# Substitutions in a minibinder against hydrogenase maturation protease

The target was a bacterial hydrogenase maturation protease.

Target sequence: MAMGDTLILGLGNPLRGDDGLGPAVVEWLRRQGLPPGTVVIDGGTGGLDLVLTMMGYRRVLIVDAAELGRAPGAWACFRPDLARVETMEAAFSMHQAGLAEALALGAALRVLPEEVVIFGVQPAQTGWAPGLSAEVQAVVPVVGQEILRTLASSPQVGGRDRYETGSEYGEDSDHR

Starting binder sequence: MDKKKKLIKAYELLKKSIKEEIREIKEAIKKINPEHRPIFIKTLEKIKNELEKTEKLFKIILKKL

The predicted pose of the binder on its target:
């Protein structure tokens, strides 16, 4: 059985308010018609198992809450600079516990997909209370549609037209 | 080598993050509405299992380096 070309990975804990946005986008996407070669997984809260889940795909699209320094519901699409693992000063402001650490470990092991793209959404609140805020709930389909648009583009041809290959270093993140 | 040292550092940070999440959900269980408590407990067990898997897998990876 052929493995997919693209993995869409929704991360986060739905018991922590807007940290449930990744699973919500996964559920939204599952109601859509997805291109062949696309796999959508609720990745839960991570761990080293996340690295193994990503192995074998050419491209992974990750959806997670992220501290962007913007209004709740704002979102950005970026590529972490996996080649700069050595500094470890690149702060992924991702809300998923251990995502940055898992990516750094996967990069050090040289087992990550060729292309890693993160769709980060600014949360309003992530306290221990199930349910998305109105602001974040409203952007679930917006982020889902952007993922669908990305899938419709050839990964080889147009996958980076709107994105900059960059790194997450403190406050200098490129948020195109 | 520097590579092995970086792997151990990344692993220790990952482990620390997962342990902090375990601590936080344990505290949340004490404070949440009792009707939600079962799903929080199930989630806690899931996260504990992920920690155990992470520790076992990393031991294997270290032996192969």
């Amino acid at each position: 059985m052929a493995m997919g070309d693209t993995l869409i990975l929704g991360l986060g804990n739905p018991l922590r308010g807007d940290d449930g946005l990744g699973p919500a986008v996964v559920e939204w996407l599952r109601r859509q018609g997805l291109p062949p070669g696309t796999v959508v997984i609720d990745g839960g809260t991570g761990g080293l198992d996340l690295v193994l889940t990503m192995m074998g795909y050419r491209r992974v699209l990750i959806v997670d809450a992220a501290e962007l320094g913007r209004a709740p519901g704002a979102w950005a699409c970026f590529r972490p600079d996996l080649a700069r693992v050595e500094t470890m000063e690149a702060a992924f402001s991702m809300h998923q516990a251990g995502l940055a650490e898992a990516l750094a470990l996967g990069a050090a092991l040289r087992v990550l997909p060729e292309e890693v793209v993160i769709f980060g959404v600014q949360p309003a609140q992530t306290g221990w209370a199930p349910g998305l805020s109105a602001e974040v709930q409203a952007v679930v389909p917006v982020v889902g549609q952007e993922i669908l648009r990305t899938l419709a583009s050839s990964p080889q041809v147009g996958g980076r037209d709107r994105y900059e290959t960059g790194s997450e270093y403190g406050e200098d993140s490129d948020h195109r | 080598m520097d590579k092995k040292k970086k792997l151990i550092k990344a692993y220790e940070l990952l482990k620390k993050s997962i342990k902090e999440e375990i601590r936080e959900i344990k505290e949340a269980i004490k404070k949440i509405n009792p009707e939600h408590r079962p799903i929080f407990i199930k989630t806690l067990e899931k996260i504990k299992n992920e920690l155990e898997k992470t520790e076992k897998l990393f031991k294997i990876i270290l032996k192969k380096l």

All structures and binding effects described here were computed, and none was measured.

## Round 1: Glu21Asp

Glu21, in the binder's first helix, formed a salt bridge with target Arg16. Relative to the starting design, Glu21Asp lowered the predicted affinity, and it was dropped. The variant could not be placed reliably on the target. Aspartate keeps the charge but is shorter and less favorable in helices, so reach or helix stability may have suffered.

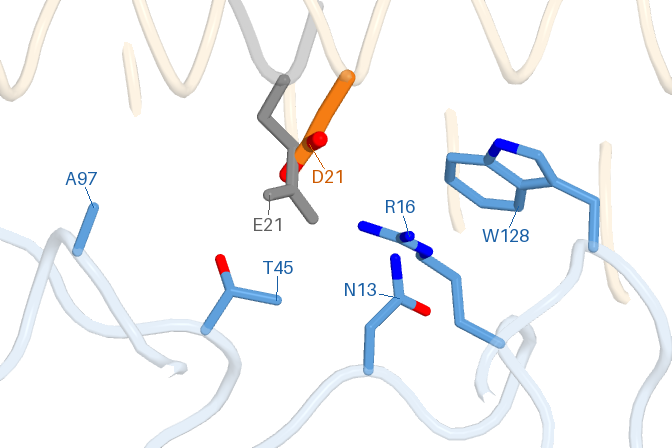
Glu21Asp near target Asn13, Arg16 and Trp128, with the old side chain gray, the new one orange and target residues blue. The close-ups each come from a single predicted structure, whose polar contacts are dashed; the text goes by what most predictions agree on, which may be fewer bonds.

## Round 2: Phe40Tyr

Phe40, in the binder's second helix, rested against target loop residues Leu15, Trp128 and Pro130. Phe40Tyr made an equivalent binder in the prediction, so the starting design stayed. Tyrosine kept Leu15 and Trp128 but lost Pro130, and its hydroxyl apparently added nothing useful.

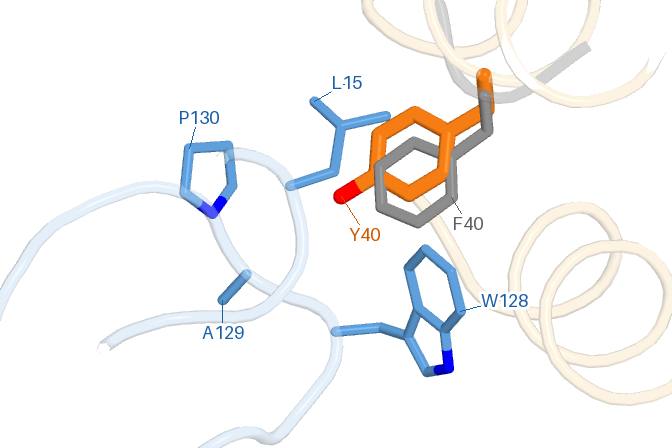
Phe40Tyr beside target Leu15, Trp128 and Pro130.

## Round 3: Lys3Pro/Ala10Ser/Leu14Ile/Ile25Ser

All four positions lay in the binder's first helix. Lys3 grazed target Ala108, Ala10 grazed Glu101 and Leu105, Leu14 sat against Gly47, Leu48 and Gly98, and Ile25 met Trp128. The computed call was that binding went up, and this variant became the working design.

Pro3 brushed target Leu109, Ser10 hydrogen-bonded to Glu101 and met Leu105, Ile14 added Glu101 to leucine's partners, and Ser25 stayed against Trp128. Elsewhere, binder Lys6 gained a salt bridge to Glu101, while Leu7 lost target Ala108 and Leu109. Closer engagement of Glu101 plausibly helped, but no single substitution could be credited.

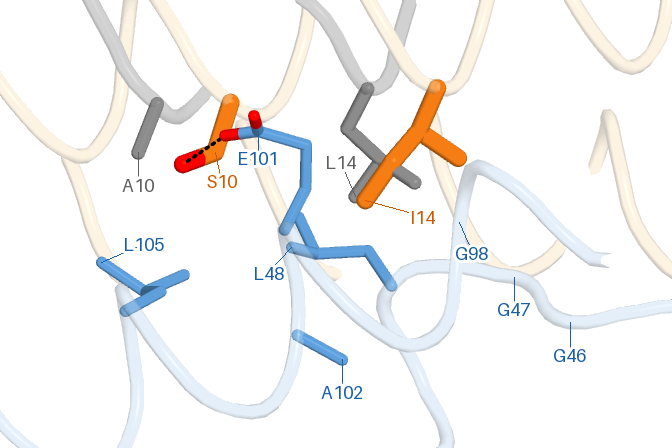
Leu14Ile and Ala10Ser among target Gly47, Leu48, Gly98, Glu101 and Leu105.

## Round 4: Ala28Met/His36Phe/Glu50His/Phe58Ile

Ala28, in the binder's first helix, touched target Trp128. In the second helix, His36 met target Pro130, Phe58 grazed Leu48, and Glu50 lay against Gly44 while hydrogen-bonding to Thr45, including its backbone. Predicted binding under these substitutions was severely impaired, and they were discarded. No dependable complex emerged. Losing Glu50's hydrogen bonds was one possible cause, and crowding Trp128 with methionine was another.

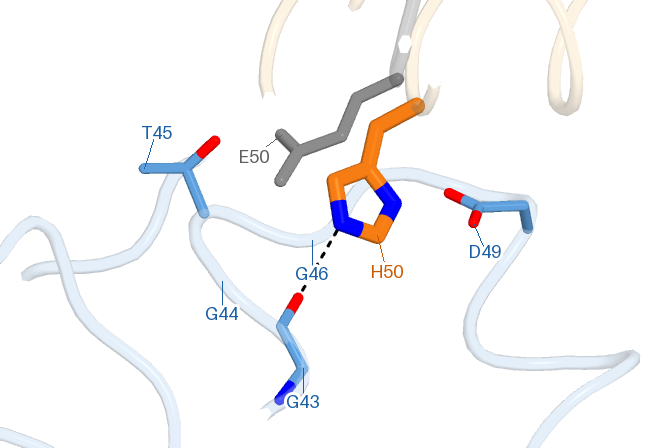
Glu50His beside target Gly44, Thr45 and Gly46.

## Round 5: Ile18Asn

Ile18, in the binder's first helix, made only glancing contact with target Gly47. The modelled interaction suffered with Ile18Asn, so isoleucine stayed. The variant's position on the target was uncertain. So light a contact hardly explained the loss, though isoleucine may have helped hold the binder's helices together.

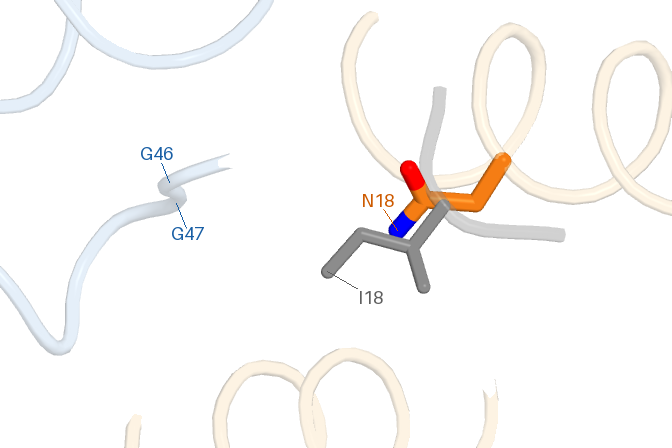
Ile18Asn near target Gly46 and Gly47.

## Round 6: Ile47Asn

Ile47, in the binder's second helix, lightly touched target loop residues Asn13 and Thr45. With Ile47Asn, predicted binding went down sharply, and the substitution was rejected. There was no trustworthy bound structure, and the old contacts again explained little. A polar amide may have been costly in a position sheltered by the fold or the interface.

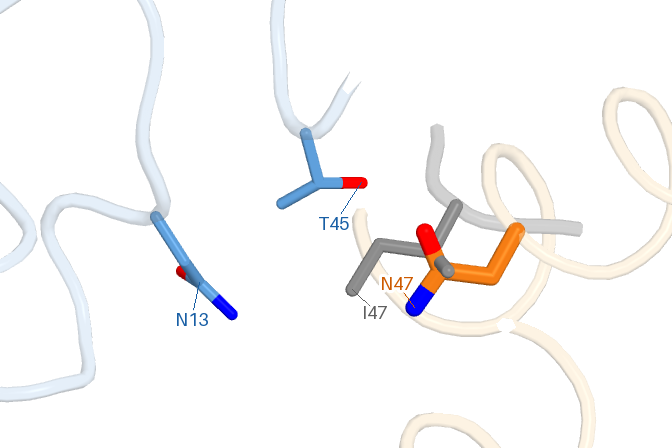
Ile47Asn near target Asn13 and Thr45.

## Round 7: Ile14Ala

Binder Ile14 nestled among target Gly47, Leu48, Gly98 and Glu101. Relative to the working design, Ile14Ala greatly lowered the predicted affinity and was not kept. No reliable docking was found. Glycines leave room for a partner's side chain, and alanine was probably too small to fill the space that leucine and isoleucine had occupied.

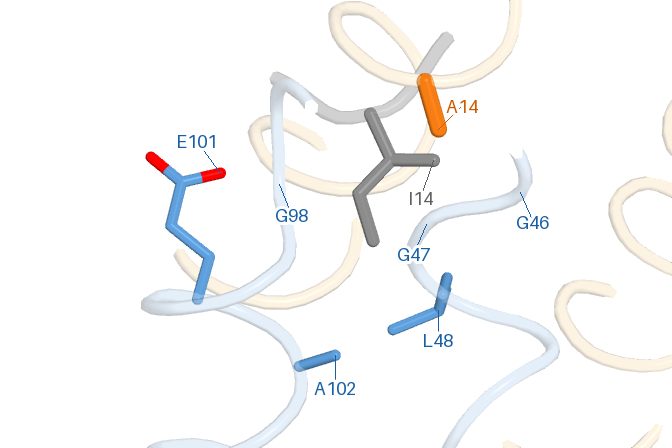
Ile14Ala among target Gly47, Leu48, Gly98 and Glu101.

## Round 8: Lys6Pro

Lys6, in the binder's first helix, formed a salt bridge with target Glu101 and lay along Ala104 and Leu105. Lys6Pro made a poorer binder in the prediction and was set aside. Its binding geometry remained unresolved. Proline cannot donate a hydrogen bond, and it probably distorted the helix here, farther from the start than Pro3.

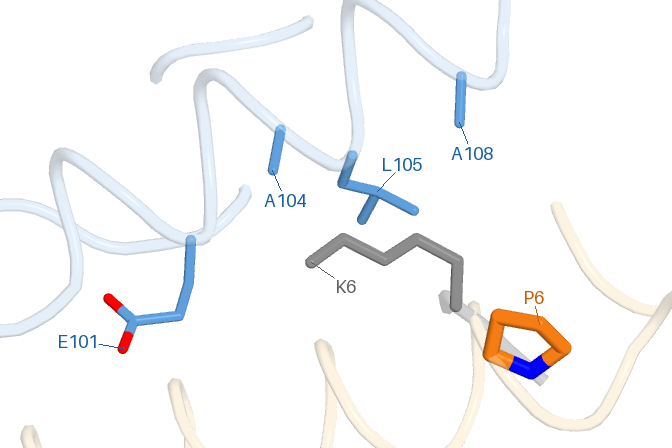
Lys6Pro facing target Glu101, Ala104 and Leu105.

## Round 9: Lys6Gln

The same binder lysine, paired with target Glu101 and touching Ala104 and Leu105, was changed to glutamine. The computed call was that binding rose greatly, and Lys6Gln entered the working design.

Gln6 hydrogen-bonded to target Glu101, kept Ala104 and Leu105, and reached Ala108. Binder Ser10 gained a hydrogen bond to the Glu101 backbone, and binder Leu65 met Leu109. The salt bridge was evidently dispensable. A neutral amide, easier to bury than a charge, may have seated better against this largely nonpolar target helix.

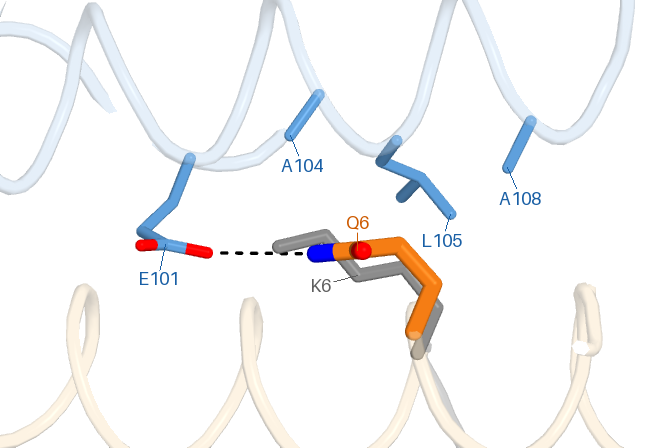
Lys6Gln facing target Glu101, Ala104, Leu105 and Ala108.

## Round 10: Met1Leu

Met1, at the binder's amino terminus, just brushed target Ala108. Predicted binding under Met1Leu was preserved, and the working design kept methionine. Leucine made the same faint contact, suggesting that this end contributed little.

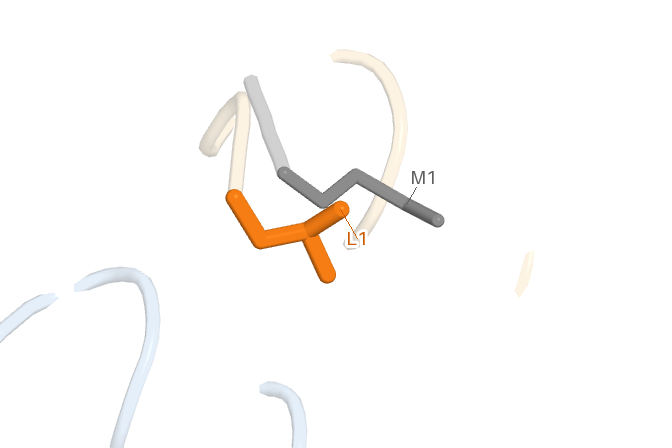
Met1Leu, with no target residue close enough to be drawn.

## Round 11: Lys9Glu/Glu24Tyr/Leu57Tyr/Leu65Trp

In the binder's first helix, Lys9 skimmed target Glu86 and Glu101, while Glu24 formed a salt bridge with Arg16 and touched Trp128. Binder Leu57, in the second helix, met target Leu48, Asp49 and Leu52, and the terminal Leu65 met Leu109. The modelled interaction suffered heavily, and none of the four was retained. No convincing complex formed. Charge repulsion at Glu9, the lost salt bridge or crowding by aromatic rings could each have contributed.

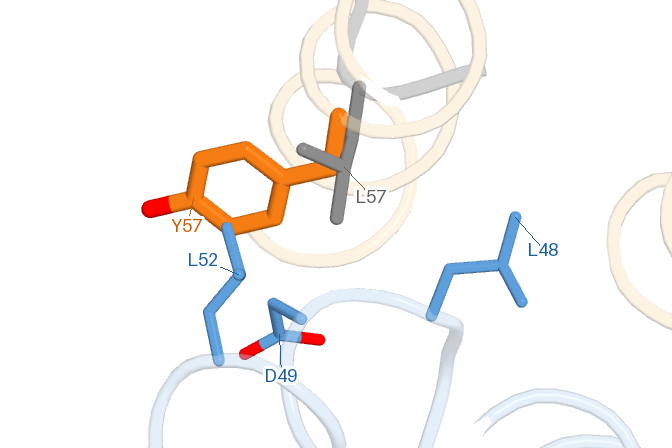
Leu57Tyr beside target Leu48, Asp49 and Leu52.

## Round 12: Lys53Leu

Lys53, in the binder's second helix, was only marginally in contact with target Asp49. With Lys53Leu, predicted binding stayed put, as did the working design. Leucine leaned more fully on Asp49, perhaps offsetting any attraction lost with the positive charge.

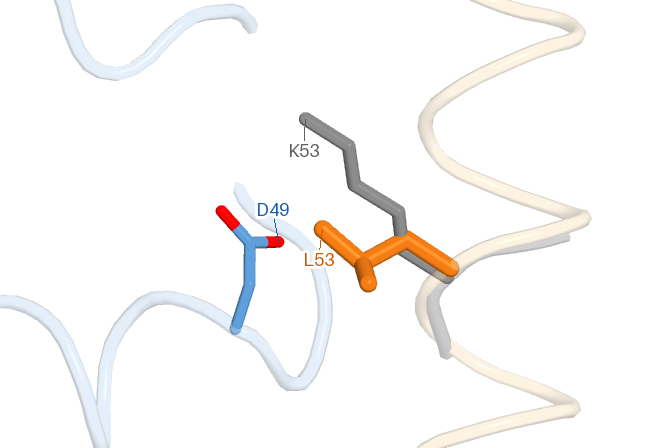
Lys53Leu next to target Asp49.

## Round 13: Pro3Ala/Leu7Lys/Glu24Ile/Leu57Met

Binder Pro3 skimmed target Leu105, Ala108 and Leu109, and Leu7 rested on Leu105. Binder Glu24 engaged target Arg16 and Trp128, and Leu57 covered Leu48, Asp49 and Leu52. Relative to the working design, the predicted affinity was much lower, and the set was dropped. The variant lacked a reliable placement. Putting a charged lysine against target Leu105 was a plausible cause, but was not tested alone.

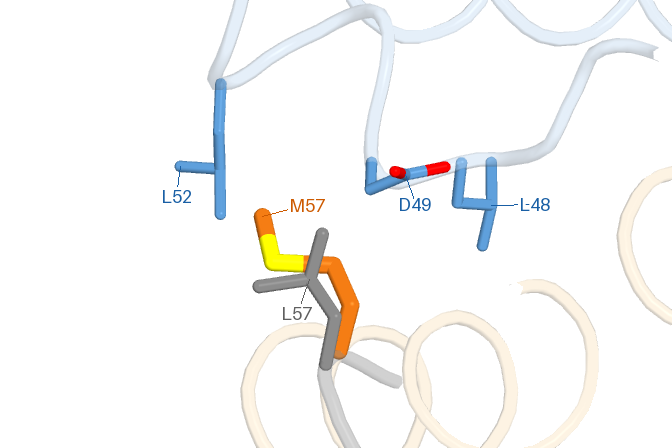
Leu57Met beside target Leu48, Asp49 and Leu52.

## Round 14: Leu7Arg/Glu21Lys

Binder Leu7 touched target Leu105, while Glu21 hydrogen-bonded to Asn13, formed a salt bridge with Arg16 and met Trp128. Leu7Arg/Glu21Lys made a far poorer binder in the prediction and was rejected. The complex could not be modelled with confidence. Arg7 would bring charge to a nonpolar patch, and Lys21 would face the like charge of target Arg16, so either might have been responsible.

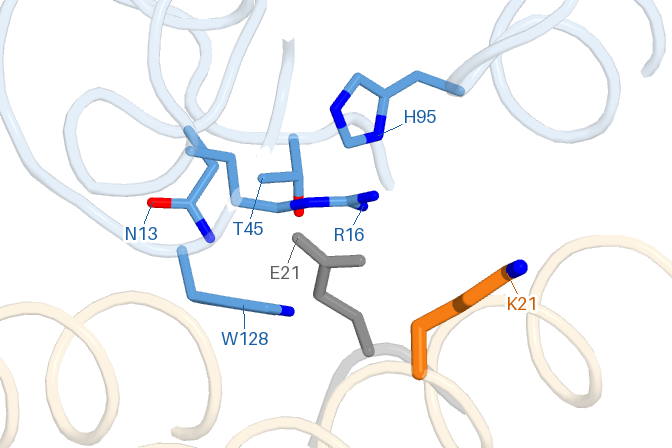
Glu21Lys laid onto the earlier design's pose, near target Asn13, Arg16 and Trp128.

## Round 15: Phe40Tyr

Binder Phe40 still lay against target Leu15, Trp128 and Pro130 when tyrosine was tried in the current working design. The computed call was that binding was flat, and phenylalanine remained. This time tyrosine kept all those partners, suggesting that the shared aromatic ring mattered more than the hydroxyl.

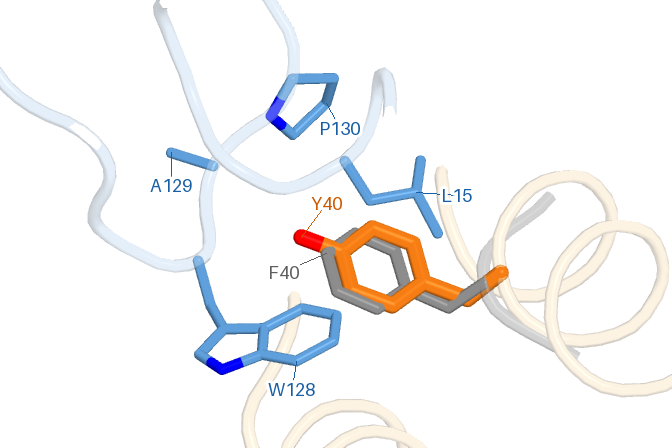
Phe40Tyr beside target Leu15, Trp128 and Pro130.

## Round 16: Ile14Met/Ile39Ala/Phe40Leu/Leu65Asn

Binder Ile14 sat among target Gly47, Leu48, Gly98 and Glu101. Ile39, in the binder's second helix, shared target Leu15 with Phe40, which also met Trp128 and Pro130, and binder Leu65 touched Leu109. Predicted binding under these substitutions was impaired, and they were not adopted.

Met14 traded target Gly98 for Ala102, Ala39 kept Leu15, Leu40 lost Pro130, and Asn65 had no stable partner. Binder Gln6 lost its Glu101 hydrogen bond and its hold on Ala104 and Leu105, although Leu7 regained Ala108 and Leu109. The first helix seemed to have shifted unfavorably, for reasons that could not be assigned to one substitution.

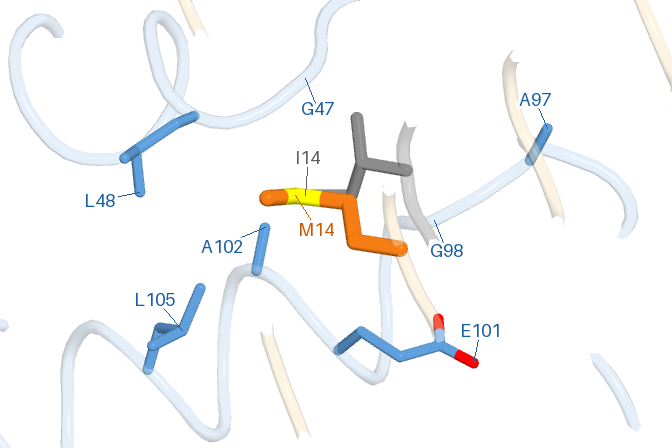
Ile14Met among target Gly47, Leu48, Gly98, Glu101 and Ala102.

## Round 17: Thr43Arg/Lys53Met

In the binder's second helix, Thr43 touched target Leu15 and Lys53 grazed Asp49. The modelled interaction benefited from Thr43Arg/Lys53Met, and both entered the working design.

Arg43 lay against target Pro14 and formed a salt bridge with the strand residue Asp42, while Met53 rested on Asp49. Binder Ser25 gained a hydrogen bond to target Asn13, but Glu21 and Glu24 lost their salt bridges to Arg16, and Ile14 lost Gly98. Because leucine at position 53 had been neutral, Arg43 seemed the likelier contributor, although neither substitution was isolated.

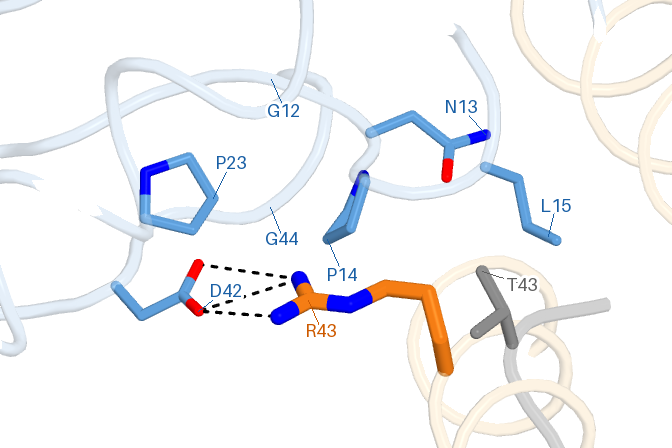
Thr43Arg near target Pro14, Leu15 and Asp42.

## The final design

The best design carried Lys3Pro/Lys6Gln/Ala10Ser/Leu14Ile/Ile25Ser/Thr43Arg/Lys53Met. It was predicted to bind far better than the starting design, with a confidently modelled interface.

Final binder sequence: MDPKKQLIKSYELIKKSIKEEIRESKEAIKKINPEHRPIFIKRLEKIKNELEMTEKLFKIILKKL

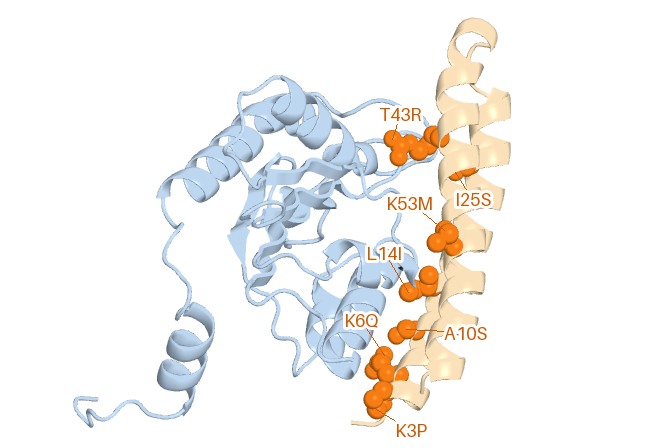
The final complex, with the target pale blue, the binder pale orange and side chains that differ from the start as orange spheres.

## What this target wants from a binder

Along the target helix bearing Glu101 and Leu105, the predictions favored neutral hydrogen-bonding side chains beside nonpolar ones. Binder Gln6 had the clearest support, with Ser10 also bonding to Glu101 and Leu7 covering Leu105. Position 14 needed hydrophobic bulk against target Gly47 and Leu48, and isoleucine was preferred to asparagine at binder positions 18 and 47 despite light contacts.

At the target loops around Leu15 and Pro130, either phenylalanine or tyrosine served at binder position 40. Glutamate was favored over aspartate at position 21, though it finished bonded to target Asn13 and near the like charge of Asp19, without its Arg16 salt bridge. The binder's second helix supplied Arg43 to target Asp42, hydrogen bonds from Glu50 to Thr45 and from Thr54 to the Leu48 backbone, and Leu57 against Leu48 and Leu52. None of these was tested singly. Positions 1 and 53 tolerated nonpolar replacements.

The predictions disfavored proline at binder position 6, alanine at 14 and asparagine at 18 or 47. On the weaker evidence of combined substitutions, they also argued against positive charge at 7 or 21 and against replacing Glu50 or Leu57.